A surface that mixes exposed aromatic rings with charged, glycine-rich loops poses a double problem: a binder has to cover the rings while giving nearby polar groups something to replace the water they lose. Our target, a BACON domain-containing protein from Bacteroidales, offers such a surface.

Target sequence: MKLLKYGFCLLAIAAPAVACTREDGDWDPIKTDCWEITVPPQGGSAGVTMKNYKGWWISTVQYEAKGENRMIHGEDFGFMKFENEWYEIVVPSESPNKLYVALKESDGREPRKIDVVMTVGNAFAKIGITQGSALLTAPNE

The starting design is a 78-residue minibinder: GILLEDFYENLMKFFRFQARRLKRARGDREKRREIIEFFMRKLREFEMVLRFNVDPKDPEVRRILREIEKMLRWVENQ

Here is the predicted structure of the unmutated complex.
């Protein structure tokens, strides 16, 4: 075993040191405990926890309202909390690696979707939120 | 709140990565323009995140904001 180790070590030393150098500025992708949240038509709350960075902010929120697709940028609301007539999303100041979402009861005929892009600056994570419709299950037509 | 040390580390990683992209795009005017536009937009996002969410009297916040201003000027001159 030692003879094989010495022979292979001579060959291996020539290559691995160069191949193992990471470039300055490299980073890891965001990791979370979930990427997709489903909320029943009655409403509800849920949380996402980012596992590998200490804090993030809301870069964009995309959702449909009144038949139009809306894209809201974090600078429009201060990056940490966005709310409207039917939902709220927040990065809590005491736990800046978390995202909480709360949706009110749906009275709509169609499912609702919110796409949230979170970032630590370098890396991005898309969190999808879907709320079902009471009419979605009325379907044996 | 924002954890300033981690925020600054991510800012510096972002800056170094985008600066390297510009260096690698030397001679490609269209690619450099695309990189510069993105670089500027994100640096202003870092700046605004601080301005909205930290104590403006904190000396470390003020130092990071001055660093972002220097970064913005550097990118503008590329």
């Amino acid at each position: 075993m030692k003879l094989l180790k010495y022979g292979f070590c001579l060959l291996a030393i020539a290559a691995p040191a160069v191949a193992c150098t990471r470039e300055d500025g490299d980073w890891d992708p965001i990791k979370t405990d979930c990427w997709e949240i489903t909320v029943p038509p009655q409403g509800g709350s849920a949380g996402v926890t980012m596992k590998n960075y200490k804090g993030w902010w809301i870069s964009t929120v995309q959702y449909e309202a009144k038949g139009e697709n809306r894209m809201i940028h974090g600078e429009d609301f201060g990056f940490m909390k966005f709310e409207n007539e039917w939902y709220e999303i927040v990065v809590p100041s005491e736990s800046p690696n978390k995202l909480y979402v709360a949706l009110k009861e749906s009275d709509g005929r169609e499912p609702r979707k919110i796409d949230v892009v979170m970032t630590v600056g370098n890396a991005f994570a898309k969190i999808g939120i879907t709320q079902g419709s009471a009419l979605l299950t009325a379907p044996n037509e | 709140g924002i954890l300033l040390e981690d925020f600054y580390e991510n800012l510096m990683k972002f800056f170094r990565f985008q600066a390297r992209r510009l260096k690698r795009a030397r001679g490609d005017r269209e690619k450099r323009r695309e990189i510069i536009e993105f670089f500027m937009r994100k640096l202003r996002e870092f700046e605004m995140v601080l301005r909205f969410n930290v104590d403006p009297k904190d000396p470390e916040v003020r130092r990071i904001l001055r660093e972002i201003e220097k970064m913005l000027r550097w990118v503008e001159n590329q």

It lays two helices against the site, the first mainly along target loops and the second across strand residue W57 and the loop holding F79. The structures, and every verdict on whether binding rises, falls or holds, are computed rather than measured. Each variant is made from the best design so far, which we call the template.

## Variant 1: R20I+E45D

If we introduce R20I+E45D, we see much looser predicted binding. In the template, R20 on helix 1 forms salt bridges with target E23 and D26 and a hydrogen bond to the D24 backbone. E45 on helix 2 hydrogen-bonds to target W57 and rests against W57 and F79. Isoleucine removes a charge and aspartate shortens a reach, but the variant cannot be placed reliably, and either could be responsible.

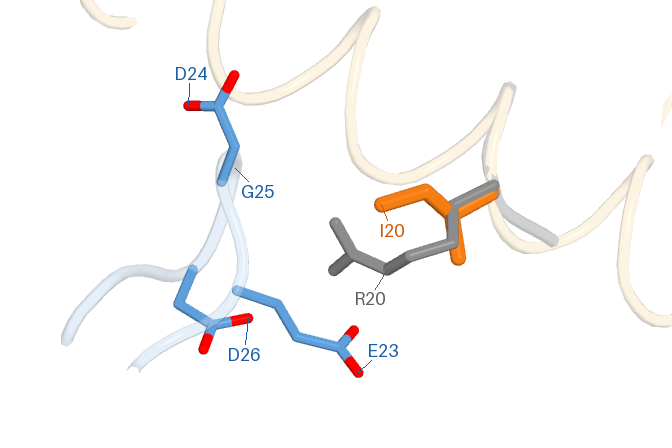
R20I overlaid on the template's pose near target E23, D24, G25 and D26, with the old side chain gray, the new one orange and target residues blue. Each close-up shows one of several predicted models, with close polar atoms joined by dashes; only those that persist from model to model count as bonds in the text.

## Variant 2: F17L+N53V

Carrying F17L+N53V, the binder forms a far weaker modelled interaction than the template does. F17 on helix 1 normally lies against target W27, while N53 on helix 2 hydrogen-bonds to the backbone of target G78 and touches M80. Leucine gives up a ring and valine cannot make that bond. No dependable binding geometry emerges, so this pair alone cannot apportion the blame.

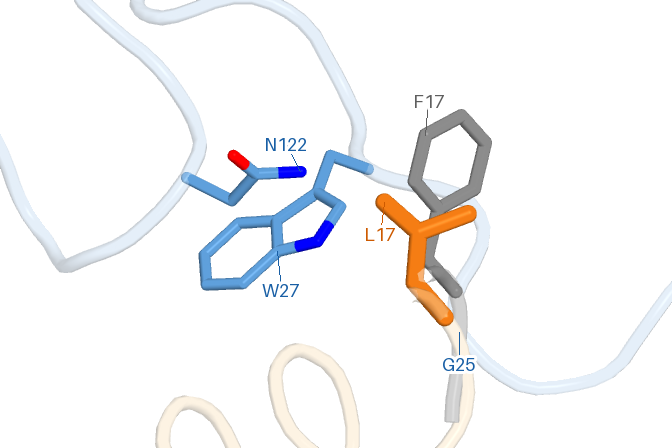
F17L beside target G25, W27 and N122.

## Variant 3: F52N+N53D

With F52N+N53D, the computed verdict is impairment. On helix 2, F52 covers target G78 and F79; asparagine stays on G78 and bonds to its backbone but leaves F79. The binder's D53 still touches target M80 but, lacking an amide donor, loses its own G78 bond. Apparently, moving that bond to the neighboring residue cannot offset the combined changes.

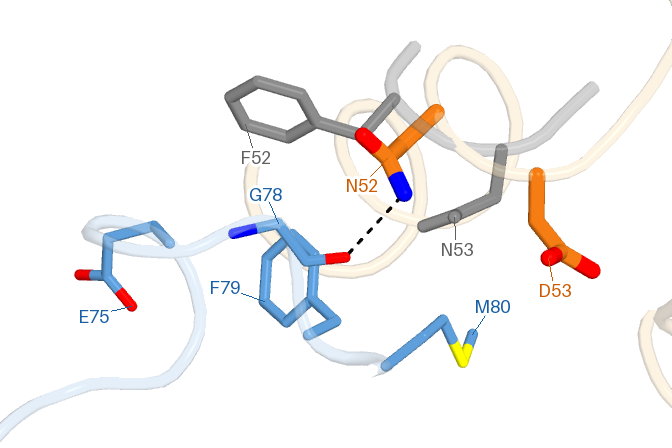
F52N+N53D with target E75, G78, F79 and M80.

## Variant 4: F7M

Predicted binding strength for F7M seems level with the template's. Methionine takes over the helix 1 phenylalanine's contact with target W57, suggesting that a flexible hydrophobic chain can stand in for the ring. The binder's N-terminus trades contacts, with G1 losing its backbone bond to target S93 and I2 moving from target M80 to P96. The template stays.

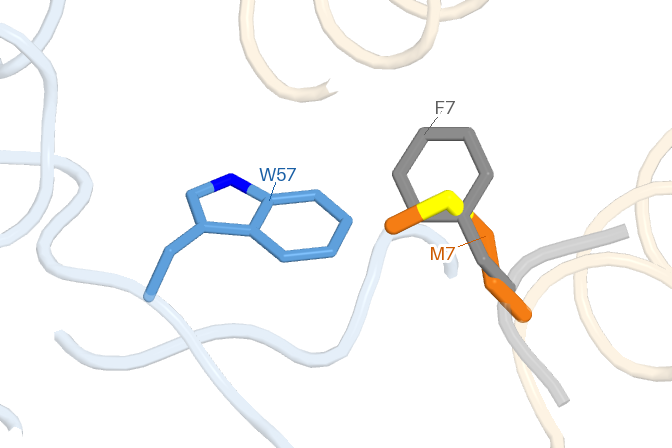
F7M against target W57.

## Variant 5: F14L+N53S

F14L+N53S is worth a look because it sharply impairs predicted binding. On helix 1, residue 14 moves from target N122 to W27. Serine at binder position 53 keeps touching target M80 but misses the G78 backbone, perhaps because it is too short. The whole binder shifts, and R16 loses its salt bridge to target D24. The two mutations' effects cannot be separated.

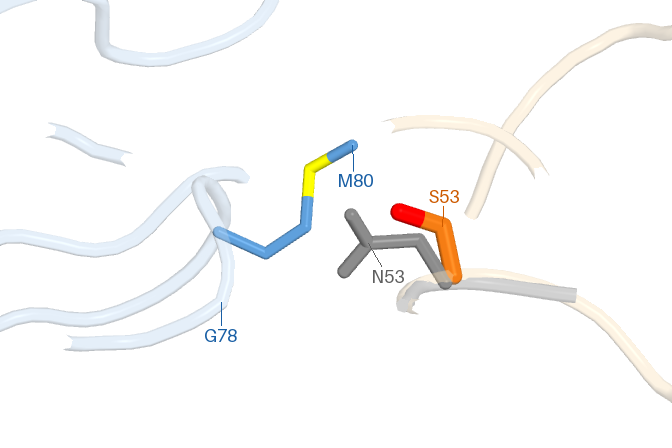
N53S near target G78 and M80, with the template overlaid on the new pose.

## Variant 6: F46Y

For F46Y, the computed result is a large loss of binding relative to the template. Both rings sit against target W57 and G121 from helix 2, and binder K13 even gains a hydrogen bond to the target's D26 backbone. The contacts do not explain the loss; possibly the added hydroxyl is hard to accommodate in this largely nonpolar spot.

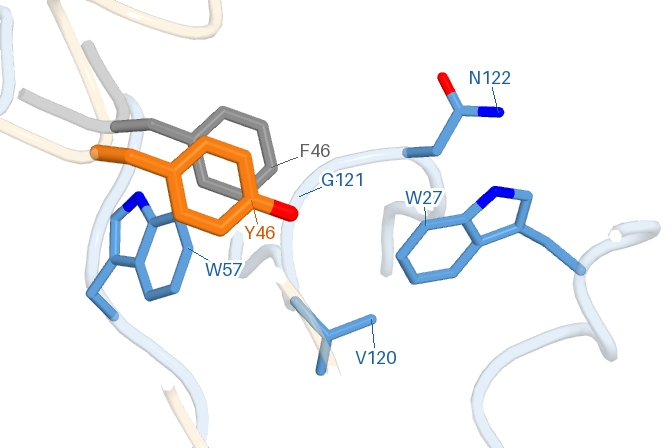
F46Y among target W27, W57, V120, G121 and N122.

## Variant 7: F17L

Introducing F17L alone, we see steady predicted binding. Leucine only grazes target W27 and N122, and binder R16 loses its salt bridge to target D24. The phenylalanine's packing on W27 thus looks dispensable, which points to N53V, alone or in combination, as the trouble in variant 2. The template keeps F17.

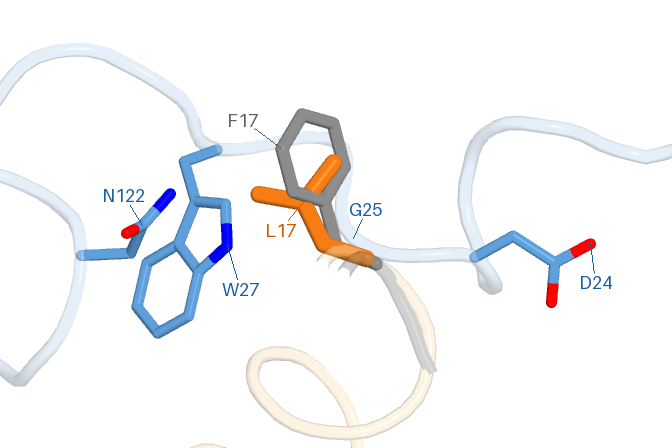
F17L near target D24, G25, W27 and N122, with the template overlaid on the new pose.

## Variant 8: N10L+F46M

With N10L+F46M, the modelled interaction is weaker than the template's. N10 on helix 1 only brushes target Y53, V120 and N122, whereas leucine settles against W27, Y53 and V120. Binder M46 keeps target W57 but lets go of G121. The extra hydrophobic packing brings no net gain, perhaps because position 10 suits a polar group, although neither mutation is isolated here.

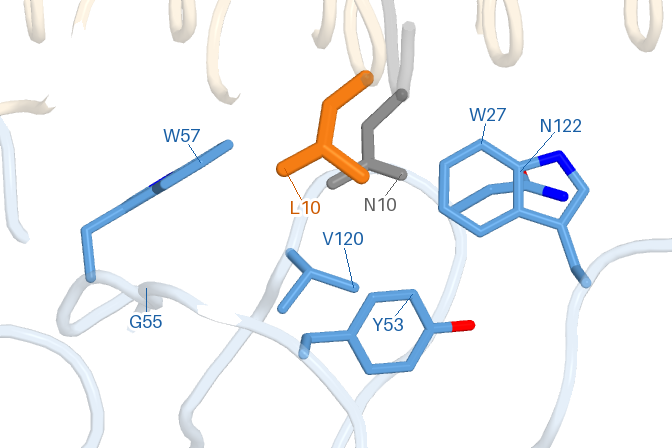
N10L among target W27, Y53, G55, W57, V120 and N122.

## Variant 9: E45N

For E45N, the predicted verdict is severe impairment of binding. The glutamate's hydrogen bond to target W57 and its packing on W57 and F79 give way to glancing contacts with target E75 and F79. Asparagine is shorter and neutral, and since the variant containing aspartate also fares badly, reach probably matters here.

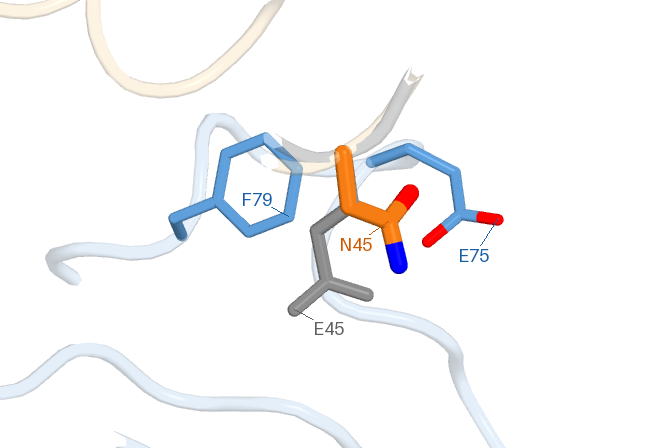
E45N near target E75 and F79, with the template overlaid on the new pose.

## Variant 10: R24K

Computed binding strength for R24K appears on a par with the template's. Arginine on helix 1 forms a salt bridge with target E23, while lysine finds no lasting partner. That bridge seems to contribute little, as is common for ion pairs exposed to water. R24 stays.

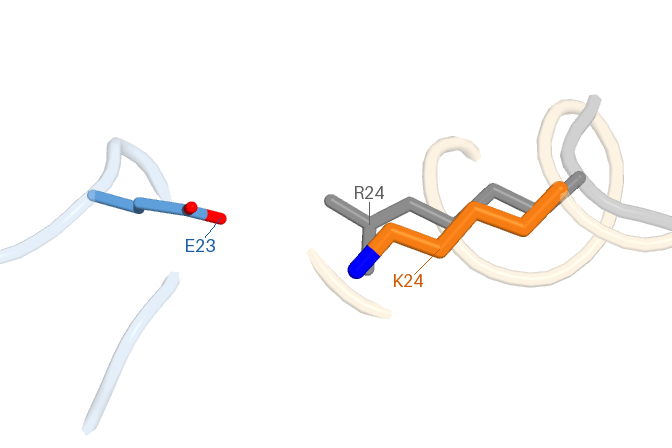
R24K near target E23.

## Variant 11: N10A

N10A merits attention because it greatly weakens predicted binding. Alanine barely reaches target V120, and farther along helix 1, R20 loses its salt bridges to target E23 and D26. The asparagine's light contacts hardly account for so large an effect. Taken with variant 8, it suggests that the amide helps seat the helix.

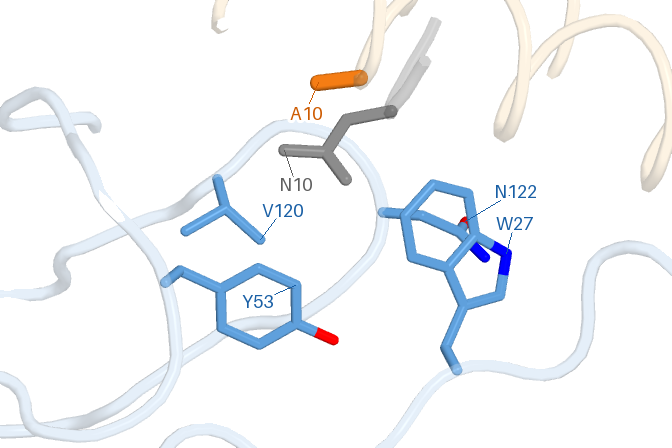
N10A with target W27, Y53, V120 and N122.

## Variant 12: D6E

Examining D6E, we find a predicted gain in binding over the template. Aspartate on helix 1 merely rests on target K54. Glutamate touches both Y53 and K54 and hydrogen-bonds to the target backbone at K54 and G55, so one extra methylene seems to bring the carboxylate within reach of the loop's NH groups. Binder E45 also gains a bond to target S59, while R16 loses its bridge to target D24. This becomes the template.

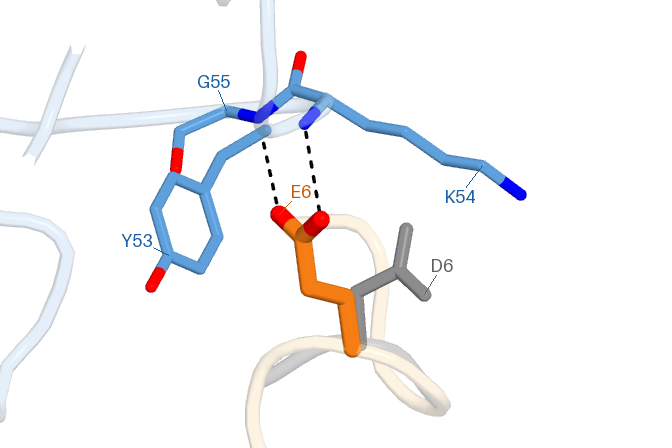
D6E beside target Y53, K54 and G55.

## Variant 13: F17Y+F46M

If we add F17Y+F46M, we see tighter predicted binding. In the current template, F17 touches target G25 and W27; tyrosine keeps both and extends to E23 and D24, a polar stretch that plausibly suits its hydroxyl. Binder M46 preserves the phenylalanine's contacts with target W57 and G121, and binder F38 now meets target F124. Neither mutation can take sole credit, and both join D6E in the template.

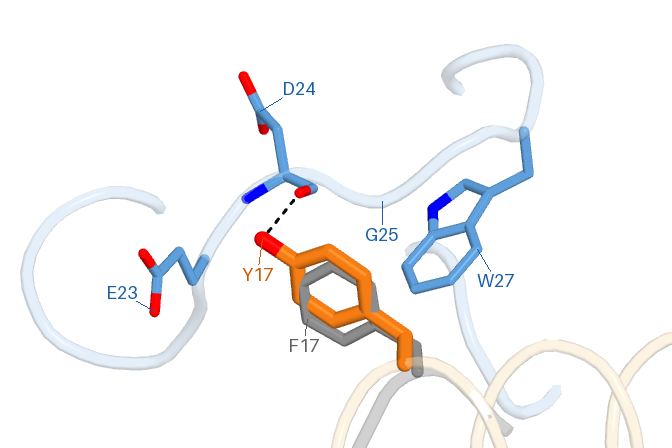
F17Y alongside target E23, D24, G25 and W27.

## Variant 14: R24F

Carrying R24F, the binder forms a modelled interaction that matches the template's. By now R24 has no persistent contact with the target, and phenylalanine makes none either. New contacts from binder F38 to target E23 and binder F52 to target E75 bring no evident benefit, so the template stands.

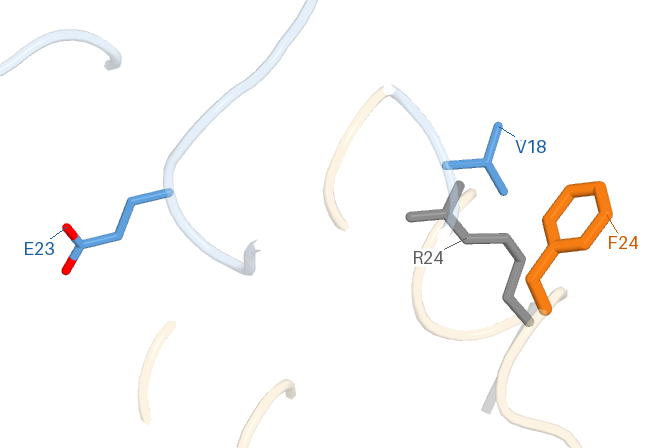
R24F with target V18 and E23.

## Variant 15: R21K

With R21K, the computed verdict is no change in binding. Neither side chain holds on to the target from this helix 1 position, and the charge is conserved, which probably explains the indifference. Binder Y17 slips off target D24 while binder F52 picks up target E75. R21 is retained.

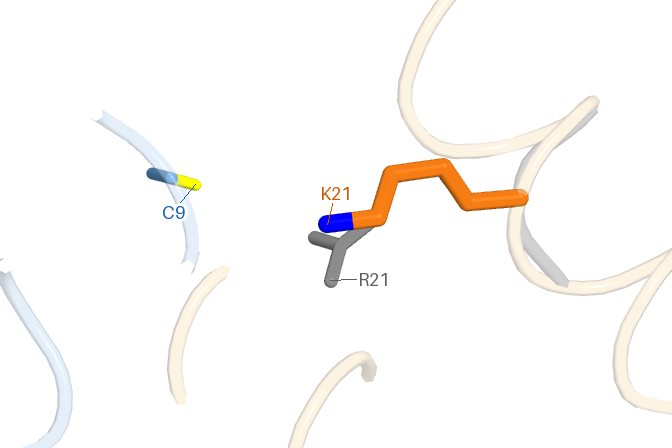
R21K with target C9, the template overlaid on the new pose.

## Variant 16: E6K

Predicted binding strength for E6K is far lower than for the template, and the binder no longer has a credible pose. Lysine cannot accept the hydrogen bonds that glutamate takes from the backbone of target K54 and G55, and it would put positive charge beside K54. Both effects probably contribute, and E6 stays.

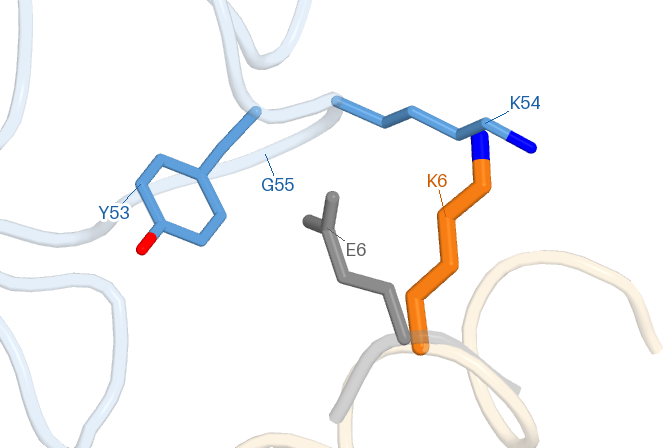
E6K overlaid on the template's pose beside target Y53, K54 and G55.

## What the target wants

The best design is variant 13, carrying D6E+F17Y+F46M, with a confidently modelled interface and better predicted binding than the start.

Final sequence: GILLEEFYENLMKFFRYQARRLKRARGDREKRREIIEFFMRKLREMEMVLRFNVDPKDPEVRRILREIEKMLRWVENQ

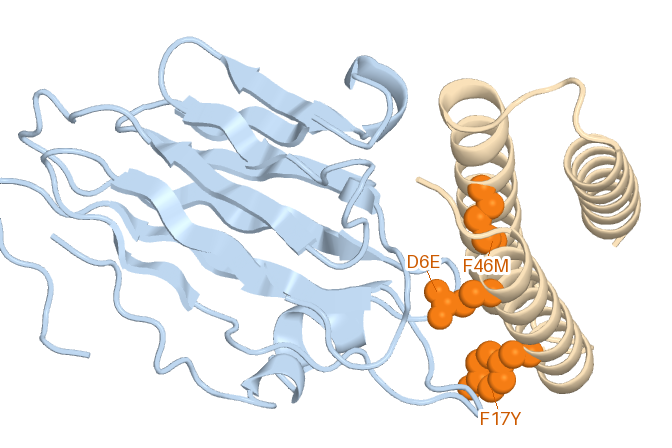
The final complex, with the target pale blue, the binder pale orange and side chains that differ from the start as orange spheres.

The predictions favor a hydrophobic center held by polar side chains of the right length. Binder positions 7, 46 and 49 cover target W57. Phenylalanine or methionine serves at 7 and 46, but tyrosine at 46 is disfavored. Binder M48, V49 and F52 cover target F79.

Around that center, the predictions favor glutamate at binder position 6 for the target's K54–G55 backbone, and glutamate at 45 for target W57 and S59. Asparagine suits position 10, which bonds to the target's V120 backbone in the final model. Asparagine at 53, bonding to target G78, and tyrosine at 17, along the target's acidic loop, are also favored, though that evidence comes from paired mutations. Binder positions 21 and 24 look tolerant. The changes to avoid are a positive charge at 6, a shorter side chain at 45, and loss of the amide at 10 or 53.